The target was a DUF4258 domain-containing protein from Candidatus Roizmanbacteria.

Target sequence, possibly a single domain: MRVVYSPHLKDRIKIRNFNENDPRVIFYRADKKYFDTLQNSNISIKNLIYNGAKQQLMKAFIYDKISNSVIIKTIHVESNQEIINRLKIGRYIKR

Starting antibody Fv, with VH and VL each numbered sequentially: VH: QVQLVQSGAEVKKPGSSVKVSCKASGGSFWFRSGMISWVRQAPGQGLEWMGGIIPIINIANYAQKFQGRVTITADESTSTAYMELSSLRSEDTAVYYCARLGKRDDDHVWGQGTTVTVSS VL: DIQMTQSPSSVSTSVGDRVTITCRASQDISYDLAWYQQKPGKAPKLLIYDAYFLASGVPSRFSGSGSGTDFTLTISTLQPEDFATYYCQQIKNIPPTFGGGTKVDIK

Backbone model:
């Protein structure tokens, strides 16, 4: 099964100066996992060094059955408050 | 390949209620694992999200405009979602759609729509 | 709630023309934006997801761009089947709100 970066993810890594390998690290070694019931995407979260500090990084991905690939869609710094709010309304479901 | 099939057109009087069904043809896992949304469109108007339900955890969310008048439910055993709108007014005359709003084609599905007409 | 402001509300145009439709979010939605095409009597059809990606079977004359708050749908060379109403929708937050629509009519 291949792990593929979307064009948006590639641009975001370059523009925001993320480590190119961080999305793969988060995919394989997540600290927290959720499913996004609105976007129908998988969410993985890991604390990593970003901009000189330990920060909570989130990535979203989908499984593409046609290409038999995992497509990583995005990477962001994620706040605990946003996660709490999304869990409360059922948008995120723990995995 | 997954389809959402809705119940037929309804003609209702002001003050009554309507309940529209939305049956998924894809299998119970697909149905229960993500949000089923309800979106309406009055004649000549735009699209308006009313609410949605996540069947696996049985949590519904509603747009504030419809809070108190709309109830969205799901029956996992029949892979069917329901939207009930109460205290109907003429302004509620619209086509009502159910939809899965996923990012990919196979997770993005709209029902055919159900016309609800509210008239005296 | 995130308000989506779509412009223009309508455009009269001819086959072969370039059509540009804009959508502005009241707050940052990253690239969590979808574009839809809707013809009379039909359910909306997904054209573009994640602001950029064409849905399956959508012709390459359609393209999407933007991130954050300002987004654009472009039809590079309008075809007869493209006369329709177009909507944007943000799926960053619940409620996932729609723009007001843009009707593309024959001139």
């Amino acid at each position: 099964m291949r792990v593929v970066y979307s064009p948006h993810l590639k641009d975001r890594i370059k523009i925001r100066n993320f480590n190119e390998n961080d999305p793969r690290v988060i995919f394989y070694r997540a600290d927290k996992k959720y499913f996004d019931t609105l976007q129908n995407s998988n969410i993985s979260i890991k604390n990593l060094i970003y901009n000189g500090a330990k920060q909570q990084l989130m990535k979203a991905f989908i499984y593409d059955k046609i290409s038999n690939s995992v497509i990583i869609k995005t990477i962001h710094v994620e706040s605990n408050q946003e996660i709490i709010n999304r869990l409360k309304i059922g948008r995120y479901i723990k995995r | 390949q997954v389809q959402l099939v809705q119940s037929g057109a309804e003609v209702k009087k002001p003050g009554s209620s309507v309940k529209v069904s939305c049956k998924a043809s894809g299998g119970s896992f697909w149905f229960r694992s993500g949000m089923i949304s309800w979106v309406r469109q009055a004649p000549g108007q735009g699209l308006e999200w009313m609410g949605g339900i996540i069947p696996i955890i049985n949590i519904a969310n509603y747009a504030q405009k419809f809070q108190g008048r709309v109830t969205i439910t799901a029956d996992e055993s029949t892979s069917t979602a329901y939207m009930e709108l109460s205290s109907l007014r003429s302004e509620d005359t619209a086509v009502y759609y159910c939809a899965r709003l996923g990012k990919r084609d196979d997770d993005h599905v709209w029902g055919q729509g159900t016309t609800v007409t509210v008239s005296s | 709630d995130i308000q989506m402001t779509q412009s223009p509300s309508s455009v009269s145009t001819s086959v072969g023309d370039r059509v540009t439709i804009t959508c502005r979010a009241s707050q940052d939605i990253s690239y969590d934006l979808a574009w839809y095409q809707q013809k009379p009597g039909k359910a909306p059809k997904l054209l573009i997801y994640d602001a950029y990606f064409l849905a399956s079977g959508v012709p390459s004359r359609f393209s999407g761009s933007g991130s954050g708050t300002d987004f654009t749908l472009t039809i590079s060379t309008l075809q007869p089947e493209d006369f329709a109403t177009y909507y944007c929708q943000q799926i960053k937050n619940i409620p996932p709100t729609f723009g007001g629509g843009t009707k593309v009519d024959i001139k």

Every structure and outcome here was predicted by computation, and none was tested experimentally.

## Step 1: VH Ile57Phe

For the VH Ile57Phe variant, binding probably deteriorated sharply relative to the starting design. In CDR-H2, the isoleucine had rested against target Gly90 and Ile93, where a loop led into a strand. The variant could not be placed reliably on the target, so its contacts were unknown. A rigid aromatic ring may have been too bulky here. The starting design remained the current lead.

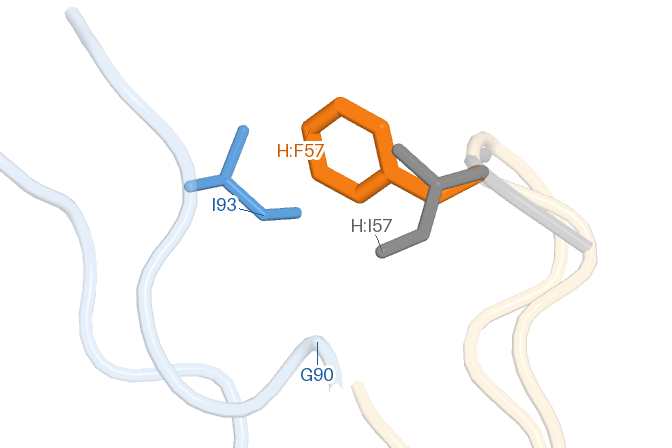
VH Ile57Phe overlaid on the earlier pose near target Gly90 and Ile93, with the old side chain gray, the new one orange and target residues blue. Here and below, any dashes link polar atoms that lie close in one sampled model; only those that persist from model to model count as bonds in the text.

## Step 2: VH Ile57Val

Probably, VH Ile57Val left the antibody binding more tightly. Valine, one carbon smaller, kept the hydrophobic contact with target Ile93 but no longer reached Gly90. Its neighbours filled in, with VH Ile56 meeting target Ile93 and VH Ile59 meeting Gly90. Although VL lost contacts with target Pro7 and Gln39, the loop may have settled more comfortably overall. This variant became the current lead.

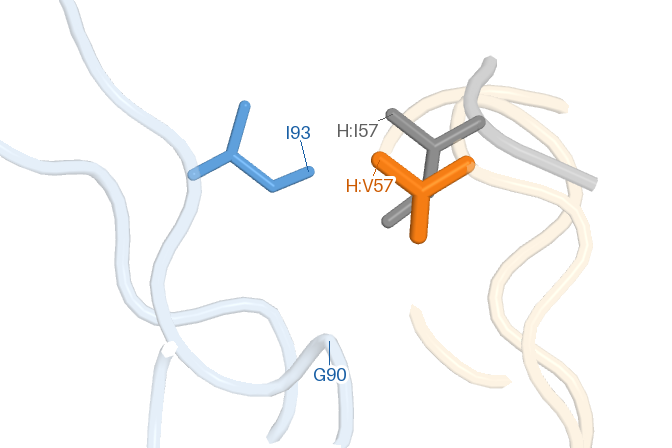
VH Ile57Val beside target Gly90 and Ile93.

## Step 3: VL Ile91Phe

With VL Ile91Phe, predicted affinity was maintained. This CDR-L3 position kept its backbone hydrogen bond to target Gln39, and the ring added contact with Leu38 in the same target loop. However, the backbone bonds from VH Met35 to target Thr37 and from VH Lys103 to target Gln39 disappeared, as did VL Ile94's contact with target Arg91. Gains and losses may have cancelled, and the substitution was not kept.

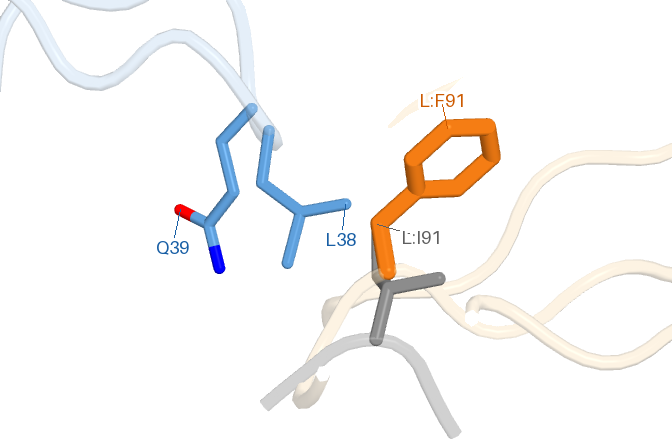
VL Ile91Phe beside target Leu38 and Gln39.

## Step 4: VH Arg104Ser

With VH Arg104Ser in place, the antibody appeared to match the current lead in predicted binding. The CDR-H3 arginine had lain against target Ile62 and hydrogen-bonded to the backbone of Tyr63. The short serine made no lasting contact, which suggested that those interactions contributed little on balance. The current lead kept its arginine.

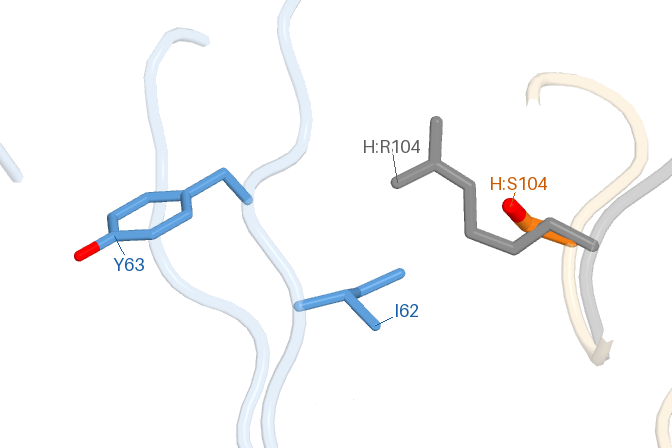
VH Arg104Ser with target Ile62 and Tyr63.

## Step 5: VH Asn61Tyr/VH Asp107Asn/VL Tyr31Leu

Given VH Asn61Tyr/VH Asp107Asn/VL Tyr31Leu, the model expected diminished binding. VH Tyr61 preserved the hydrogen bond to the target Ile89 backbone and leaned against that residue, while VH Asn107 stayed against target Asn40. VL Leu31 still touched target His8 but, lacking a hydroxyl, lost tyrosine's bond to the Lys73 backbone.

Despite new hydrogen bonds elsewhere, VH Ile54 lost target Gly90, and VH Ile59 lost both Ile89 and Gly90. Loosened CDR-H2 packing could have been the cost, but no single substitution could be blamed. All three were dropped.

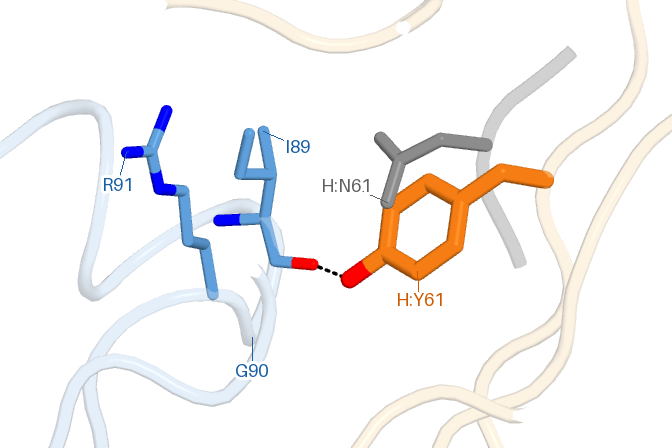
VH Asn61Tyr near target Ile89, Gly90 and Arg91.

## Step 6: VL Asn93Ser

For the VL Asn93Ser variant, binding probably persisted unchanged. The CDR-L3 asparagine had hydrogen-bonded to Arg86 on a target helix, whereas serine only grazed target Leu38 and Arg91. New contacts from VL Phe53 to target His8 and from VL Ile91 to target Gln39 may have compensated. The substitution was not carried forward.

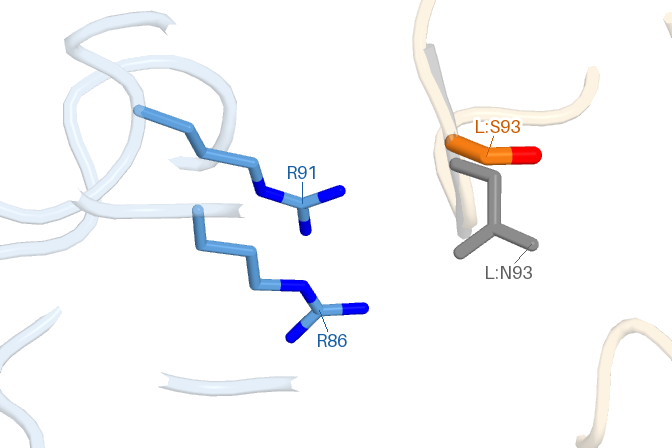
VL Asn93Ser near target Arg86 and Arg91.

## Step 7: VL Asp32Lys

Probably, VL Asp32Lys left the antibody binding less tightly. The CDR-L1 aspartate had hydrogen-bonded to target Gln39. Lysine merely lay against that residue and brought a positive charge close to target Arg91. VH Lys103 gained a different bond to target Gln39, but the backbone pairings of VH Met35 and Lys103 with the target loop were lost. Since those also vanished without penalty in step 3, repulsion and the missing aspartate bond seemed likelier causes. Aspartate stayed.

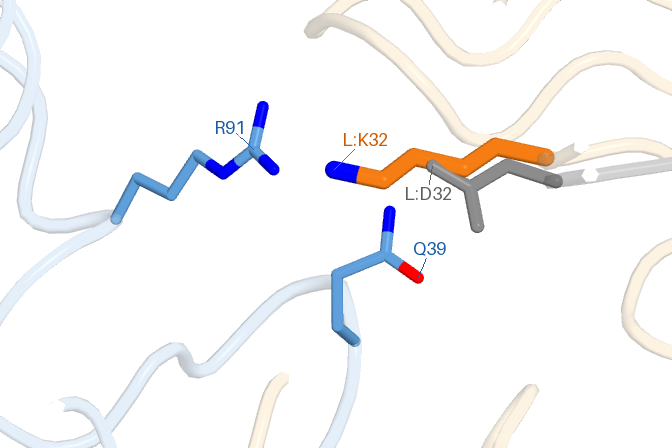
VL Asp32Lys beside target Gln39 and Arg91.

## Step 8: VH Asp107Tyr

After VH Asp107Tyr, predicted affinity held steady. Tyrosine sat against target Asn40 as the CDR-H3 aspartate had. VH Arg100 gained a hydrogen bond to that same target residue, and VL Ile91 regained side-chain contact with target Gln39, without evident benefit. The position seemed to require neither a negative charge nor a small side chain. The current lead was unchanged.

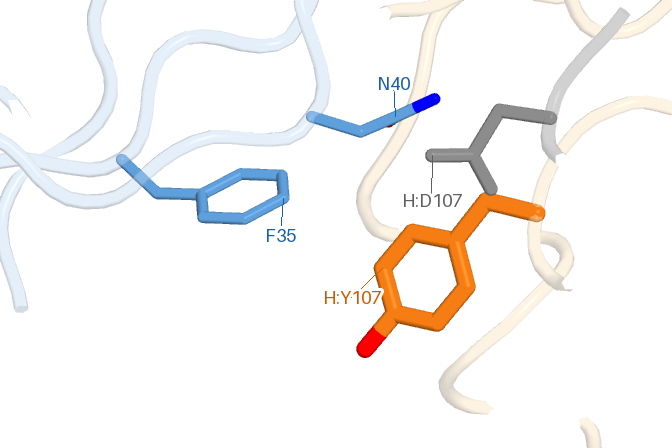
VH Asp107Tyr near target Phe35 and Asn40.

## Step 9: VH Gly34Asn

With VH Gly34Asn in place, the antibody appeared to outbind the current lead in the predictions. Having no side chain, the CDR-H1 glycine had only brushed target Thr37 and Asn40. Asparagine supplied an amide that hydrogen-bonded to target Asn40, and VL Asp50 and Phe53 also gained interactions with target His8. Giving a nearby polar group a partner, without sacrificing an existing side chain, plausibly explained the gain. This variant became the current lead.

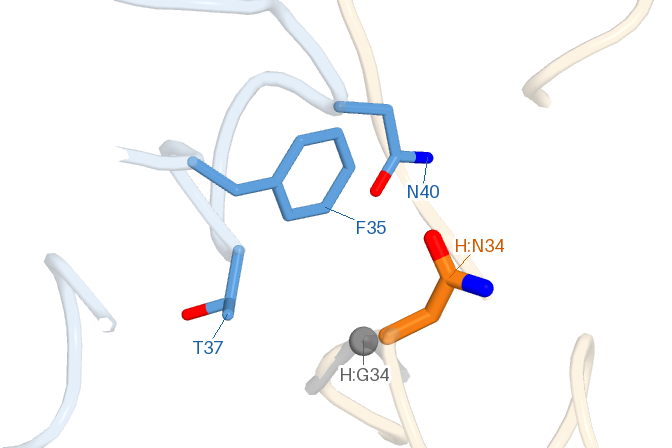
VH Gly34Asn with target Phe35, Thr37 and Asn40.

## Step 10: VH Ile54Val/VH Val57Leu/VH Leu101Tyr

Given VH Ile54Val/VH Val57Leu/VH Leu101Tyr, the model expected improved binding. In CDR-H2, the smaller Val54 kept target Thr37 but released Gly90, while the longer Leu57 covered both target Gly90 and Ile93. In CDR-H3, Tyr101 only skimmed the target around Leu38 to Asn40, much as leucine had. VH Met35 gained hydrophobic contact with target Leu38.

Shrinking one side chain while lengthening its neighbour may have improved the fit, although their separate contributions were unknown. All three were carried into the current lead.

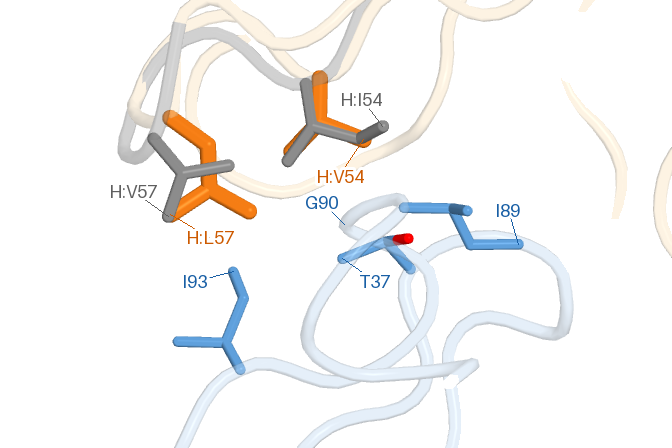
VH Ile54Val and VH Val57Leu with target Thr37, Ile89, Gly90 and Ile93.

## Step 11: VH Lys103His

For the VH Lys103His variant, binding probably deteriorated greatly. The CDR-H3 lysine had lain along target Gln39, paired with it backbone to backbone. Histidine bonded to the Gln39 backbone differently, touched target Ile62 and Lys73, and hydrogen-bonded to the latter.

VH Asp106 gained a salt bridge with target Lys65, but VH Arg104 lost target Ile62 and VH Asp107 lost target Asn40. The ring may have shifted CDR-H3 out of a seating that suited the flexible lysine, and the new contacts did not compensate. Lysine was retained.

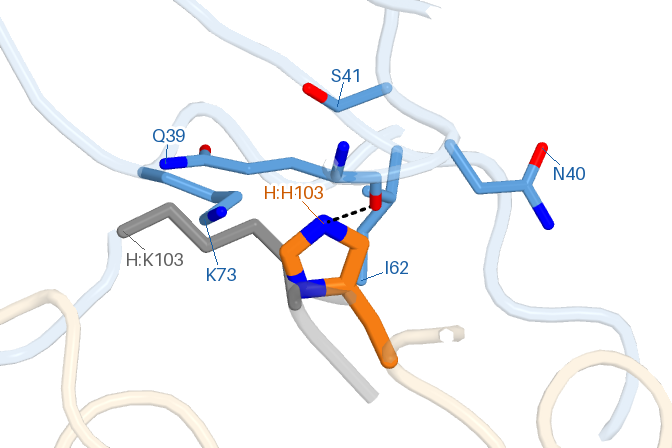
VH Lys103His among target Gln39, Asn40, Ser41, Ile62 and Lys73.

## Step 12: VH Leu57Val/VH Tyr101Ile/VH Arg104Phe

Probably, VH Leu57Val/VH Tyr101Ile/VH Arg104Phe left the antibody binding far less tightly. VH Val57 kept target Ile93 but lost Gly90, and VH Ile101 made a backbone hydrogen bond to target Asn40. VH Phe104 gave up arginine's bond to target Tyr63, paired with the Gln39 backbone, and spread across Gln39, Ser41, Ile62 and Lys73.

Meanwhile, VH Ser33 lost target Phe35, VH Asn34 lost its bond to target Asn40, and VH Met35 lost its backbone pairing with target Thr37. A rearranged CDR-H3 may have dislodged CDR-H1, though the cause was not isolated. The set was discarded.

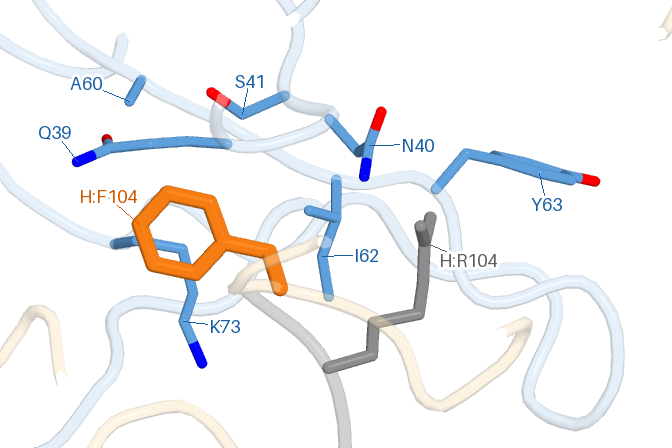
VH Arg104Phe among target Gln39, Asn40, Ser41, Ile62, Tyr63 and Lys73.

## Step 13: VH Ser33Asn/VH Val54Leu/VL Phe53Ser

Following VH Ser33Asn/VH Val54Leu/VL Phe53Ser, predicted affinity worsened. VH Asn33 only grazed target Phe35, where serine had fitted closely, and VL Ser53 lost the aromatic contact with target His8. VH Leu54 kept target Thr37 and reached Gly90, but VH Leu57 lost Gly90, perhaps through crowding. VH Met35 and VL Pro96 also parted from target Leu38. Any of these losses could have mattered, and none of the substitutions was kept.

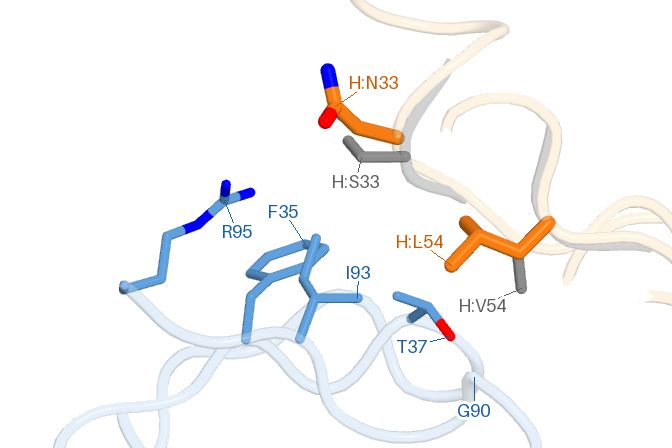
VH Val54Leu and VH Ser33Asn near target Phe35, Thr37, Gly90 and Ile93.

## Step 14: VH Val54Tyr/VH Ile59Leu/VH Lys103Leu

With VH Val54Tyr/VH Ile59Leu/VH Lys103Leu in place, the antibody appeared to fall far short of the current lead in predicted binding. Previously, VH Val54 had touched target Thr37, VH Ile59 had covered target Ile89 and Gly90, and VH Lys103 had held target Gln39. No dependable arrangement emerged for the variant, so no new contacts could explain the result. A bulky ring in CDR-H2 and the loss of the lysine were both suspects, given steps 1 and 11. The current lead stood.

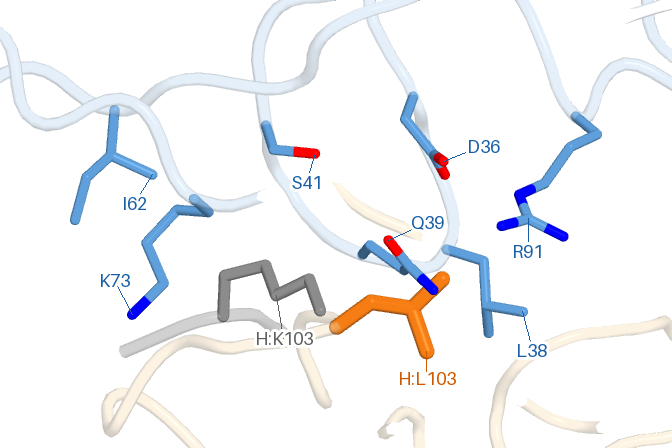
VH Lys103Leu overlaid on the earlier pose near target Leu38, Gln39, Ser41, Ile62 and Lys73.

## Step 15: VL Ser30Arg

Given VL Ser30Arg, the model expected essentially unaltered binding. The CDR-L1 serine had only brushed target Arg12, Thr74 and His76. Arginine reached target His76, lying against it and forming a hydrogen bond, but also approached the positively charged Arg12. Repulsion may have offset the new attraction, and the substitution was not adopted.

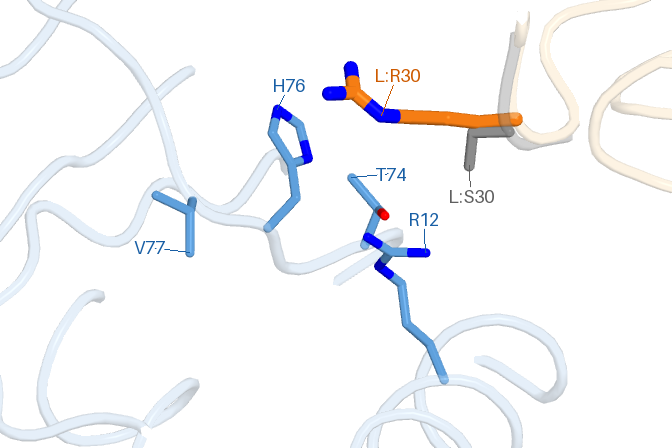
VL Ser30Arg near target Arg12, Thr74, His76 and Val77.

## What the predictions favored

The best design came from step 10. It carried VH Gly34Asn/VH Ile54Val/VH Ile57Leu/VH Leu101Tyr with VL unchanged, and was predicted to bind far better than the start, with a confidently modelled interface.

Final sequence: VH: QVQLVQSGAEVKKPGSSVKVSCKASGGSFWFRSNMISWVRQAPGQGLEWMGGIVPILNIANYAQKFQGRVTITADESTSTAYMELSSLRSEDTAVYYCARYGKRDDDHVWGQGTTVTVSS VL: DIQMTQSPSSVSTSVGDRVTITCRASQDISYDLAWYQQKPGKAPKLLIYDAYFLASGVPSRFSGSGSGTDFTLTISTLQPEDFATYYCQQIKNIPPTFGGGTKVDIK

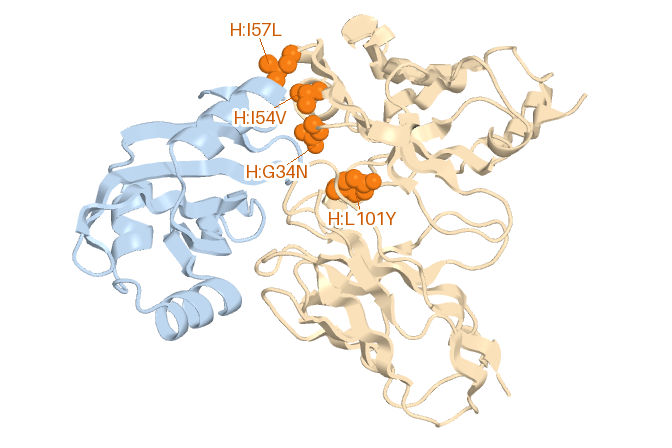
The whole final complex, with the target pale blue, the antibody pale orange and side chains differing from the start shown as orange spheres.

The predictions favored a close hold on the target from Thr37 to Asn40. That meant an amide at VH 34 for target Asn40, lysine at VH 103 and aspartate at VL 32 for target Gln39, and VH Met35 and VL Pro96 against target Leu38. They also favored aliphatic side chains at VH 54, 57 and 59, facing target Thr37, Ile89, Gly90 and Ile93. Around target His8, the best design kept aromatic residues at VL 31, 52 and 53, although none was tested alone. VL Asp28 and Asp50, also untested, formed salt bridges with target Arg16 and Lys73.

Single substitutions at VH 104 and 107 and at VL 30, 91 and 93 were tolerated without predicted gain. The predictions disfavored an aromatic ring at VH 57, histidine at VH 103 and a positive charge at VL 32, near target Arg91. Above all, they gave little reward for new contacts that came at the expense of an existing fit.